# Side-chain replacements in an antibody Fv directed at a PEGA domain-containing protein

The target was a PEGA domain-containing protein from unclassified Acidobacteriota, possibly a single domain of it. The site lay across several strands and their adjoining loops and mixed acidic, basic and nonpolar side chains.

Target sequence: MKLSPRLALAVLPALVLAVGGCRQHAWDGECDAVVLNTSQCAVTVFVDGWEAVTVEPDRTRTVDNIGSGRHILESKDPTGRLLERRYIELRGGEDYYWHIDSCAPQ

Starting Fv: VH: EVQLQQSGPELEKPGASVKISCMASGYTSTKYDVNWVKQSNGKSLEWIGNIRTSSGRTRYNQKFKDKATLTVDKSSSTAYMQLKSLTSEDSAVYYCARYLRSSGSDDDDEYWGQGTSVTVSS VL: DIVMTQSPATLSVTPGDRVSLSCRASQSIGLLLHWYQQKSHESPRLLIKYGQTSGIPSRFSGSGSGSDFTLSINSVEPEDVGVYYCQNVAGRPQTFGSGTKLEIK

The two are predicted to dock like this:
């Protein structure tokens, strides 16, 4: 009988690599994010870790063609300080509307 | 200066189809969504749907999903709306409009075509 | 669909009057509302976007958020005759109010 370390080595590393499961490259483009900035500072918005848009005070901008499903949205001020992180889930065809009204960390 | 120029008036029989065009001119080359709006009796406004010029992605008001088909021709910067199976209830003025921009641009300007009158005779 | 209810249906005024036009959404739309003016035989024209407080020209102002919105004209001019529409732009689907007709006595 083979008592190889098959159970530990092949199962754990292969499953992690094969799943590659934290991939966000498969955005289906069915959703948009609309960012309304009524704060006093420019705000840079990140979607799933990617820098998407900078929104000046009193402006609205759209991040087009993001995926359905789960997303992590982050906002940063002009110095790069994190202001807010949101966890959202979108159905296909559903847009996210984010009203940013403060330059203070949340 | 951006302008949206629509095709001229249509007089059609019940059961026919019509295709309305909306050509952008003076446009400085950002990707955008074209929205279509119906105005009945000079008053009631209804959103029909929109089309994204970069991808052809469409969204429809469910009321119009079986009536209207939205397409674009990227090479001519022209959007189209086809209305099928016309009835007298389709008699209206139809507008194309750009009032949301795609992808990353901070441009809140809104542009409307001049309108296209469609009359369906009984 | 989100129903946009405008009142009054018709508003008869004298030049120089201060007036307010009401728009109510059947559910909250946050700031996602536009105001339009449509003069006879013209396309709609954007006056106020996203519930902003100042319009073009500046005698037009907007207020409200959520489900209750107001368009104000602080001194009506004769050229302001037309129909005023509010629009839900939240995209579920986008919907318009039935309009308020502004006319001069």
């Amino acid at each position: 009988m083979k008592l190889s370390p098959r159970l530990a080595l092949a199962v754990l590393p292969a499953l992690v690599l094969a799943v590659g499961g934290c991939r966000q490259h498969a955005w289906d483009g069915e959703c948009d994010a609309v960012v309304l900035n009524t704060s006093q500072c420019a705000v840079t918005v990140f979607v799933d870790g990617w820098e998407a848009v900078t929104v000046e005070p009193d402006r609205t901008r759209t991040v087009d063609n993001i995926g359905s499903g789960r997303h992590i949205l982050e906002s940063k001020d002009p110095t790069g300080r994190l202001l807010e992180r949101r966890y959202i889930e979108l159905r296909g065809g559903e847009d996210y509307y984010w009203h940013i009204d403060s330059c203070a960390p949340q | 200066e951006v302008q949206l120029q629509q095709s001229g008036p249509e007089l059609e029989k019940p059961g026919a189809s019509v295709k309305i065009s909306c050509m952008a001119s003076g446009y400085t080359s950002t990707k955008y969504d074209v929205n279509w709006v119906k105005q009945s009796n000079g008053k009631s406004l209804e959103w029909i749907g929109n089309i994204r010029t970069s991808s052809g992605r469409t969204r429809y008001n469910q009321k119009f999903k079986d009536k209207a088909t939205l397409t674009v021709d990227k090479s001519s910067s022209t959007a189209y709306m086809q209305l099928k199976s016309l009835t007298s209830e389709d008699s209206a003025v139809y507008y194309c409009a750009r009032y949301l921009r795609s992808s990353g641009s901070d441009d809140d300007d809104e542009y409307w075509g001049q309108g296209t009158s469609v009359t369906v005779s009984s | 669909d989100i129903v946009m209810t405008q009142s009054p249906a018709t508003l008869s005024v004298t030049p120089g009057d201060r007036v307010s036009l009401s728009c109510r959404a059947s559910q909250s739309i946050g700031l996602l509302l536009h105001w339009y003016q449509q003069k006879s035989h013209e396309s709609p024209r954007l006056l106020i976007k996203y519930g902003q407080t100042s319009g073009i020209p500046s005698r037009f102002s907007g207020s409200g958020s959520g489900s209750d919105f107001t368009l104000s004209i602080n001194s009506v001019e004769p050229e302001d005759v037309g129909v005023y529409y509010c629009q839900n732009v939240a995209g579920r689907p986008q919907t318009f109010g039935s309009g308020t007709k502004l006319e001069i006595k």

All structures and binding outcomes described here were predicted by computation, not measured. Residues are numbered sequentially along each chain, without an antibody numbering scheme, and binder residues are marked VH or VL.

In the starting model, VH Arg52, Arg57 and Arg59 of CDR-H2 formed salt bridges with an acidic patch made of target Asp32, Asp64 and Asp95. CDR-H3 met target Arg59 and Arg61, while VL Leu31, Leu32 and Tyr50 together covered target Leu36, Thr60, Tyr97 and His99. Each design was made from, and compared with, the best so far, termed the baseline.

## 1. VH Tyr99 to Asp, VH Gly104 to Glu, VL Thr53 to Phe

These CDR-H3 and CDR-L2 replacements strengthened predicted binding and were carried forward. The backbone of VH Gly104 had hydrogen-bonded to target Arg61, which the glutamate only grazed. Neither other position made steady contact before or after. Added negative charge may have suited the target's arginines, but the contacts did not explain the gain.

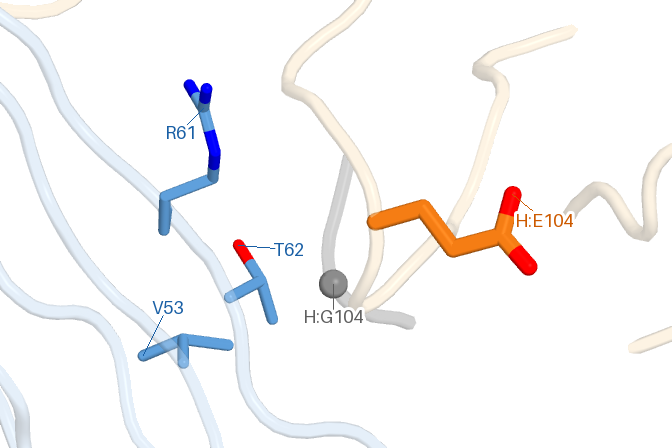
VH Gly104 to Glu near target Arg61 and Thr62, with the old side chain in gray, the new in orange and target residues in blue. Dashes in these pictures mark polar contacts in a single prediction; the text goes by what most predictions agree on, which may be fewer bonds.

## 2. VH Val34 to Ile, VL Leu33 to Val

This conservative pair in CDR-H1 and CDR-L1 appeared to improve modelled binding and entered the baseline. Neither position contacted the target steadily in either form, but VH Arg101 switched its salt bridge from target Asp64 to Asp95. Altered packing beneath the loops may have repositioned it.

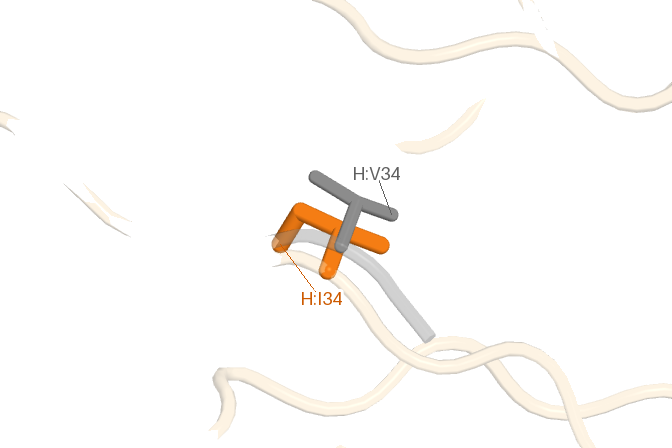
VH Val34 to Ile, with no target residue close enough to draw.

## 3. VH Arg101 to Gln, VH Asp106 to Trp, VL Leu31 to Ser

With these replacements, predicted affinity fell sharply, and the baseline was kept. VH Arg101 in CDR-H3 had paired with target Asp32 and Asp95, whereas neutral glutamine hydrogen-bonded to target Asp64. The tryptophan lay against target Thr60 instead of Arg59, and the small serine scarcely reached target Leu36 and His99. Lost charge pairing was a plausible cause, though not isolated.

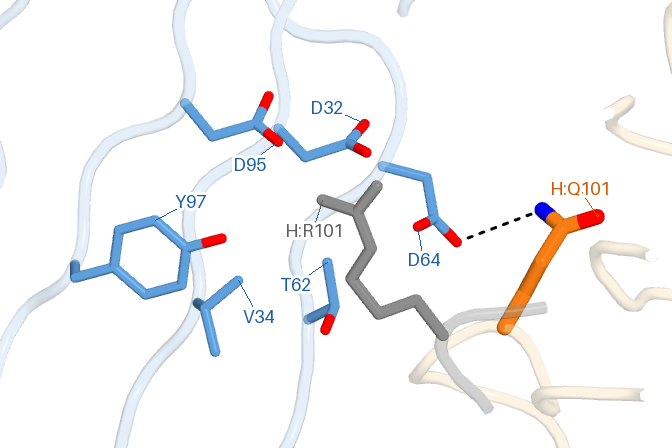
VH Arg101 to Gln among target Asp32, Asp64 and Asp95.

## 4. VH Arg57 to Ile, VH Asp106 to Asn, VL Leu31 to Ile

These replacements in three loops weakened predicted binding and were dropped. VH Ile57 rested on target Glu30 but could not replace the arginine's salt bridge to target Asp32, and VH Arg52 lost its own to target Asp64. VH Asn106 hydrogen-bonded to target Arg61, and VL Ile31 preserved the leucine's contacts. Poorer pairing with the acidic patch may explain the decline.

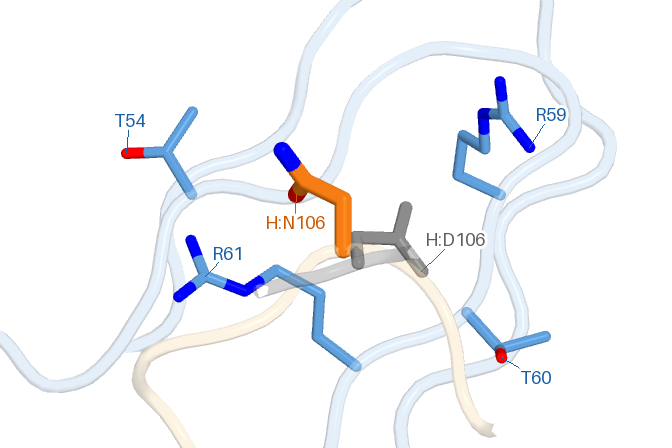
VH Asp106 to Asn beside target Arg59, Thr60 and Arg61.

## 5. VH Thr53 to Pro, VH Ser105 to Asp

The pair appeared to improve computed binding and joined the baseline. VH Pro53 in CDR-H2, like the threonine, made no steady contact, and VH Asp105 in CDR-H3 only brushed target Arg61. However, VH Asp107 gained hydrogen bonds to target Thr60, including one between backbones, and VH Arg101 settled against target Val34. The benefit was probably indirect, through loop conformation.

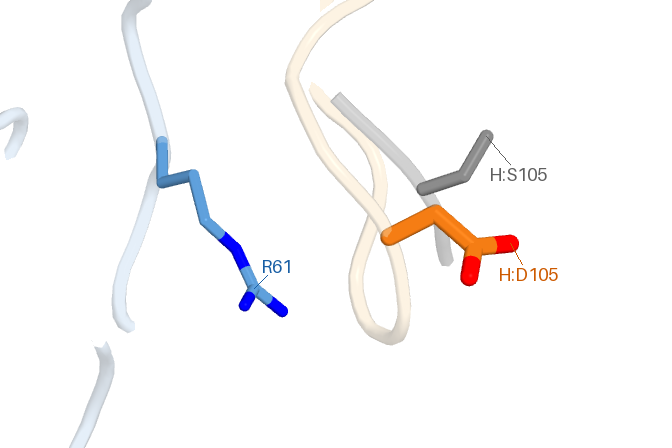
VH Ser105 to Asp near target Arg61.

## 6. VH Arg101 to Glu, VH Asp107 to Ser, VL Leu32 to Tyr

Modified in this way, the binder lost much predicted affinity, and the baseline stood. VH Glu101 reversed the charge that had complemented target Asp32 and Asp95, and lay on target Thr60 instead. VH Ser107 kept none of the aspartate's hydrogen bonds to target Thr60 and Thr62. VL Tyr32 added one to the backbone of target His99, apparently too little to compensate.

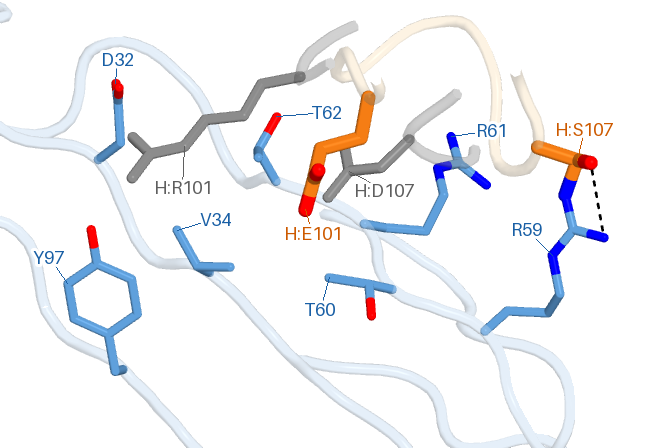
VH Arg101 to Glu and VH Asp107 to Ser, with target Asp32, Thr60 and Thr62.

## 7. VH Arg101 to Leu, VL Tyr50 to Ile

These aliphatic replacements greatly weakened predicted binding and were not retained. VH Leu101 made a backbone hydrogen bond with target Thr62 but could form no salt bridges. In CDR-L2, VL Tyr50 had spanned target Val34, Leu36 and Thr60, of which isoleucine reached only Leu36. The Fv shifted, and CDR-H3 lost hydrogen bonds to target Thr60 and Arg61. Either replacement could have been responsible.

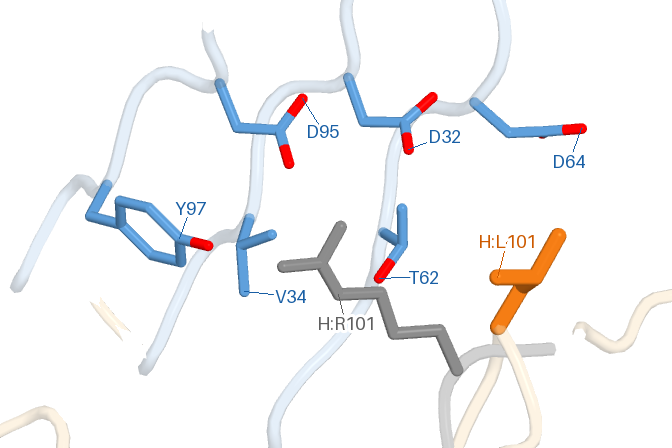
VH Arg101 to Leu among target Asp32, Thr62, Asp64 and Asp95.

## 8. VL Ala90 to Gly, VL Gln94 to Tyr

This CDR-L3 pair appeared to have little effect on modelled binding and was not adopted. Neither original residue contacted the target steadily, and the tyrosine only skimmed target Asp95 and Tyr97. Target Gly93 gained a backbone hydrogen bond from VL Arg92 but lost packing from VH Arg59, possibly an even exchange.

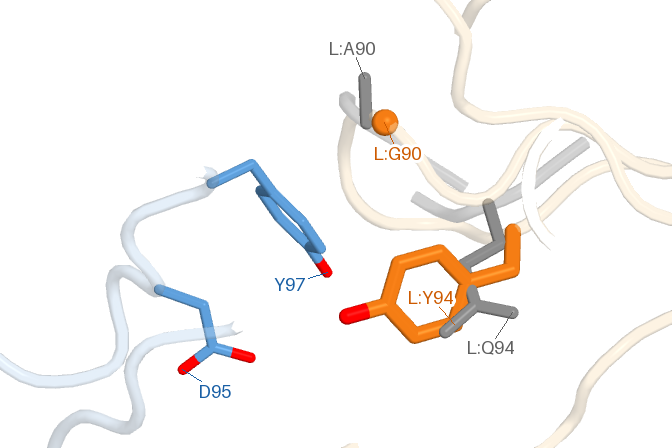
VL Gln94 to Tyr and VL Ala90 to Gly, with target Asp95 and Tyr97.

## 9. VH Thr58 to Ile, VL Gln52 to Lys, VL Ala90 to Gly

After these replacements, predicted affinity held steady, leaving the baseline unchanged. VL Lys52 in CDR-L2 packed against target Thr38, which glutamine had only grazed, and VL Lys49 gained a hydrogen bond to target Thr60. The other two positions still lacked steady contact. Additional contacts thus brought no evident net gain.

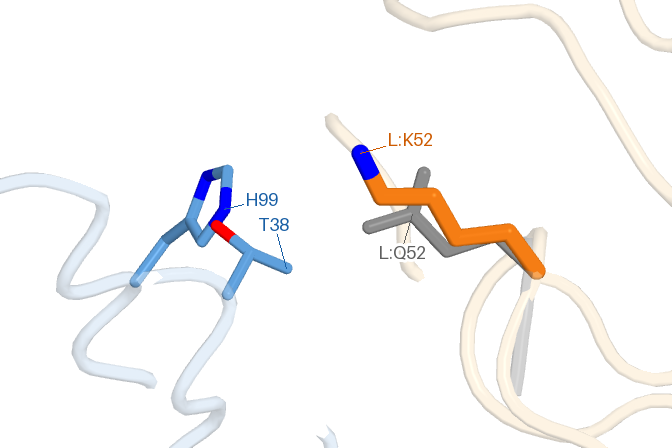
VL Gln52 to Lys near target Thr38 and His99.

## 10. VH Arg57 to Thr, VH Arg59 to Ser, VL Phe53 to Trp

These CDR-H2 and CDR-L2 replacements severely weakened predicted binding and were discarded. In the baseline, the arginines paired with target Asp32 and Asp95 and bonded to the backbone of target Gly29 and Glu30. VL Phe53 by then lay across target Leu36 to Thr38 and Asp58 to Thr60. The variant could not be placed reliably, so lost charge pairing remained a tentative explanation.

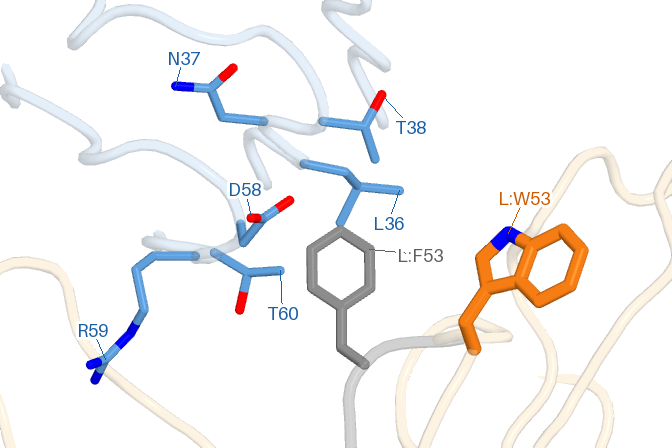
VL Phe53 to Trp, laid onto the baseline pose, with target Leu36 to Thr38 and Asp58 to Thr60.

## 11. VH Ser103 to Val, VL Phe53 to Asn

The pair appeared to impair computed binding greatly, and the baseline was kept. VH Val103 pressed against target Asp64, which serine had scarcely reached, putting a nonpolar group beside a charge. VL Asn53 held none of the ring's contacts, and VL Leu31 lost its packing against target Leu36. The two replacements' contributions could not be separated.

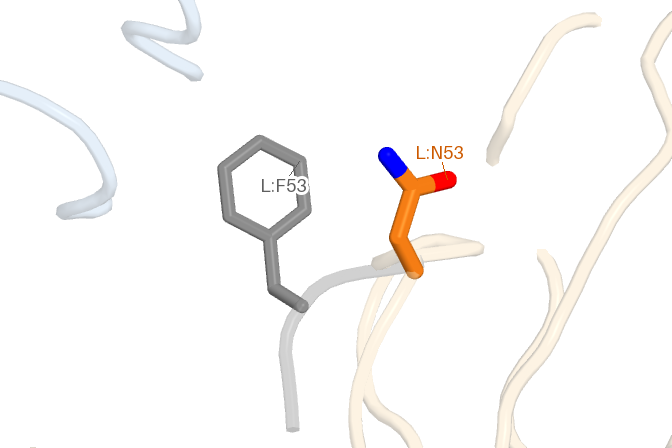
VL Phe53 to Asn, with the baseline binder laid onto the new pose and no target residue near enough to draw.

## 12. VL Tyr50 to Asn, VL Phe53 to Tyr

With CDR-L2 so modified, predicted affinity fell steeply, and neither replacement was kept. Both original rings had rested on target Leu36 and Thr60, whereas neither new residue made steady contact. VH Asp107 also lost its backbone bond to target Thr60, suggesting that VL packing helped to hold CDR-H3 in place.

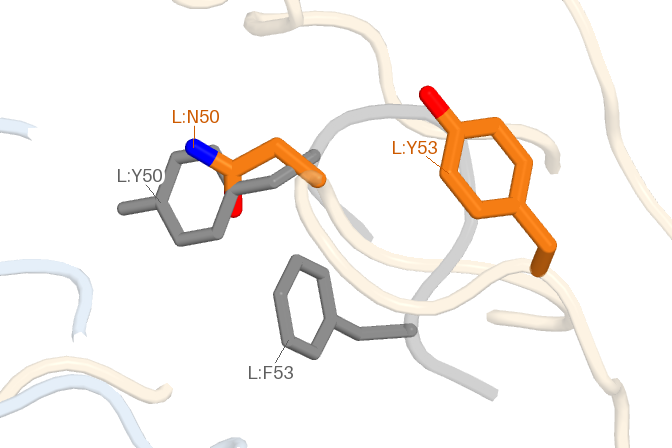
VL Tyr50 to Asn and VL Phe53 to Tyr, with the baseline binder laid onto the new pose and no target residue in drawing range.

## 13. VH Arg59 to Phe, VH Asp105 to Phe

These aromatic replacements greatly weakened predicted binding and were dropped. VH Phe59 still lay on target Gly93 but lacked the arginine's salt bridge to target Asp95 and hydrogen bond to the target Glu30 backbone. VH position 105 remained marginal beside target Arg61. A new salt bridge from VL Arg92 to target Asp95 apparently did not make up the loss.

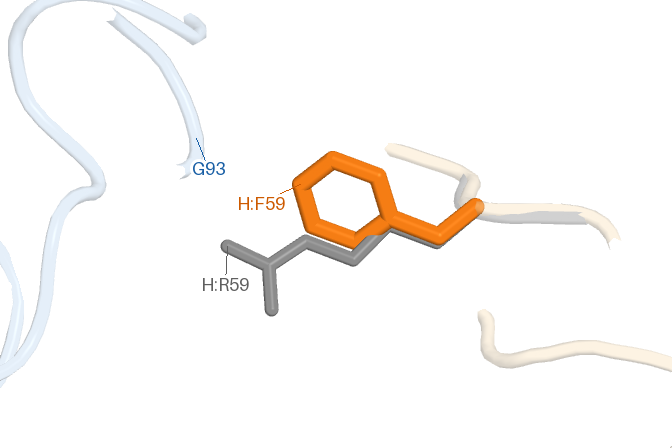
VH Arg59 to Phe beside target Gly93, with the baseline binder laid onto the new pose.

## 14. VH Arg59 to Tyr, VH Asp107 to Glu

The pair appeared to impair modelled binding severely and was rejected. No reliable arrangement of the complex emerged, so the new contacts were unknown. Tyrosine removed the charge facing target Asp95, and glutamate may have been too long to reproduce the aspartate's hydrogen bonds with target Thr60 and Thr62.

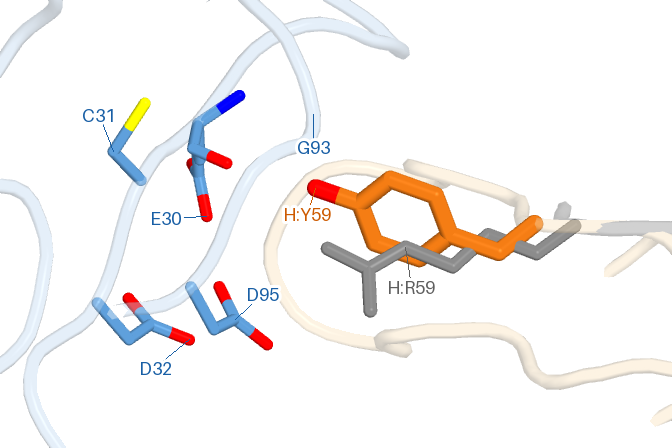
VH Arg59 to Tyr, with target Glu30, Gly93 and Asp95.

## 15. VH Ser102 to Pro, VH Asp105 to Tyr

After these CDR-H3 replacements, predicted affinity dropped sharply, and the baseline stood. Both positions made at most glancing contact before and after, but neighbouring VH Arg101 lost its salt bridge to target Asp32 and its packing on target Thr62. Proline's restricted backbone or tyrosine's bulk may have distorted the loop.

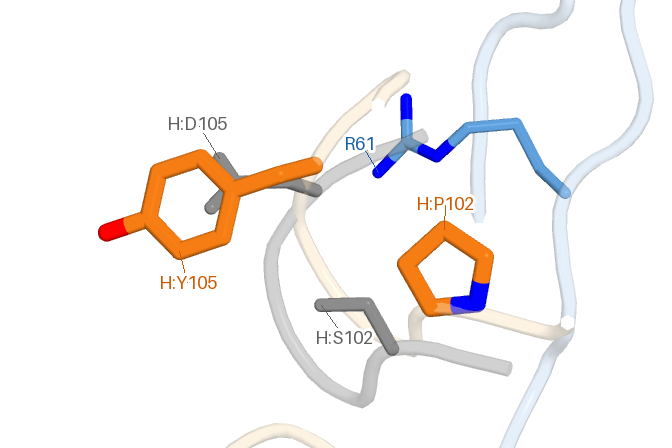
VH Ser102 to Pro and VH Asp105 to Tyr near target Arg61.

## 16. VL Leu31 to Ser, VL Phe53 to Arg

These polar replacements left predicted binding about the same and were not carried forward. Both positions lost their packing around target Leu36, and VH Arg101 lost its salt bridge to target Asp32. New contacts, including VH Leu100 against target Thr60 and a hydrogen bond from the VH Ser102 backbone to target Arg61, may have compensated. Neither original side chain therefore seemed indispensable.

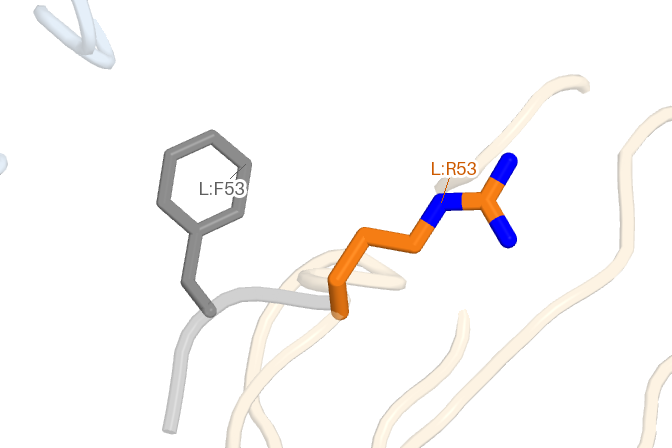
VL Phe53 to Arg, with the baseline binder laid onto the new pose and no target residue close enough to show.

## 17. VH Arg52 to Lys, VL Leu31 to Phe, VL Leu32 to Ile

This set appeared to impair computed binding and was not retained. The VL positions kept their partners. VH Lys52 preserved the salt bridges to target Asp32 and Asp64 but lost the hydrogen bond to target Asn65. VH Asp33 came close to the like-charged target Asp32, which lost its pairing with VH Arg101. Arginine's branched head may have organized this patch better than lysine's single amine.

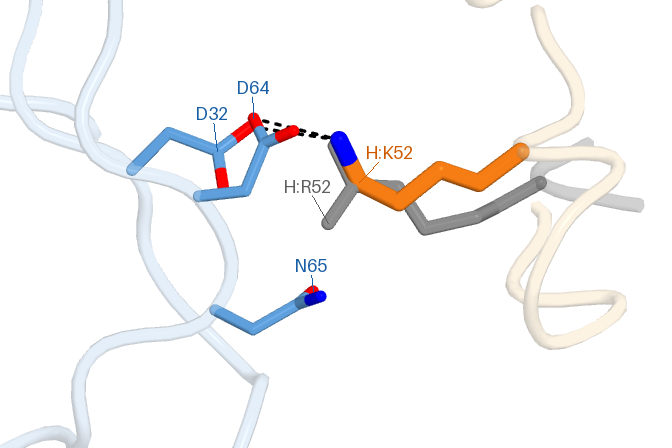
VH Arg52 to Lys among target Asp32, Asp64 and Asn65.

## 18. VH Arg52 to Lys, VL Tyr50 to Thr, VL Arg92 to Asn

With these replacements, predicted affinity fell far below that of the baseline, which was kept. VH Lys52 again held the salt bridges without bonding to target Asn65. VL Thr50 retained only target Leu36 of the tyrosine's partners, and VL Asn92 gave up a faint contact with target Glu94. As in design 7, which also removed this tyrosine, the Fv shifted and CDR-H3 lost hydrogen bonds, consistent with an anchoring role for the ring.

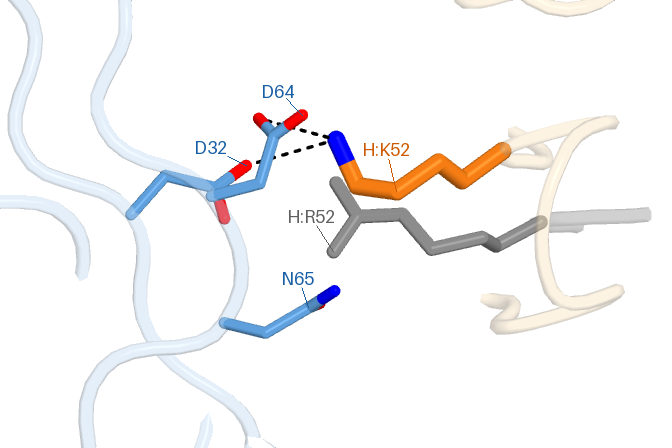
VH Arg52 to Lys, shown with target Asp32, Asp64 and Asn65.

## Best design and preferences of the site

Design 5 was the best overall, with a confidently modelled interface and far better predicted binding than the start. It carried VH Ile34, Pro53, Asp99, Glu104 and Asp105, with VL Val33 and Phe53.

Final Fv: VH: EVQLQQSGPELEKPGASVKISCMASGYTSTKYDINWVKQSNGKSLEWIGNIRPSSGRTRYNQKFKDKATLTVDKSSSTAYMQLKSLTSEDSAVYYCARDLRSSEDDDDDEYWGQGTSVTVSS VL: DIVMTQSPATLSVTPGDRVSLSCRASQSIGLLVHWYQQKSHESPRLLIKYGQFSGIPSRFSGSGSGSDFTLSINSVEPEDVGVYYCQNVAGRPQTFGSGTKLEIK

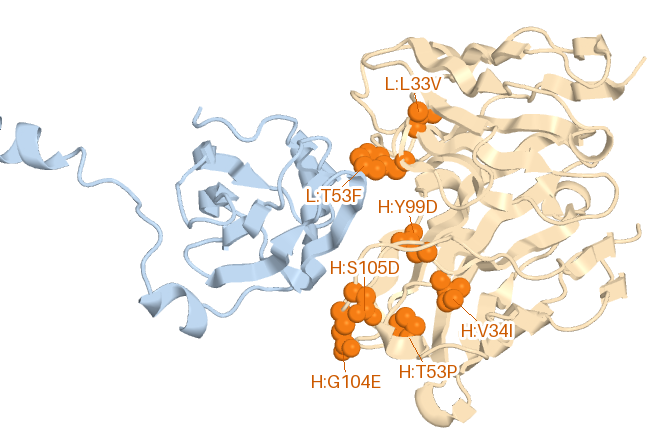
The final complex, with the target in pale blue, the binder in pale orange and side chains that differ from the start as orange spheres.

Because every design combined replacements, preferences at single positions remain inferences. The predictions favored arginines at VH 52, 57, 59 and 101, facing target Asp32, Asp64 and Asp95. Along target Thr60 to Thr62, they favored an acidic CDR-H3, with VH Asp107 hydrogen-bonding to the threonines and both VH Asp106 and the VH Glu104 backbone engaging target Arg61.

Over target Val34 and Leu36, they favored an aromatic side chain at VL 50, with VL Leu32 nearby on target Tyr97. VL Leu31 and Phe53 extended this packing, although serine and arginine together were tolerated there.

The predicted gains came from positions with little direct contact, in designs that preserved the main contact residues. The predictions argued against replacing the VH interface arginines, even with lysine at 52, shrinking VL Tyr50, altering VH Asp107, or placing proline or bulky nonpolar residues in the middle of CDR-H3.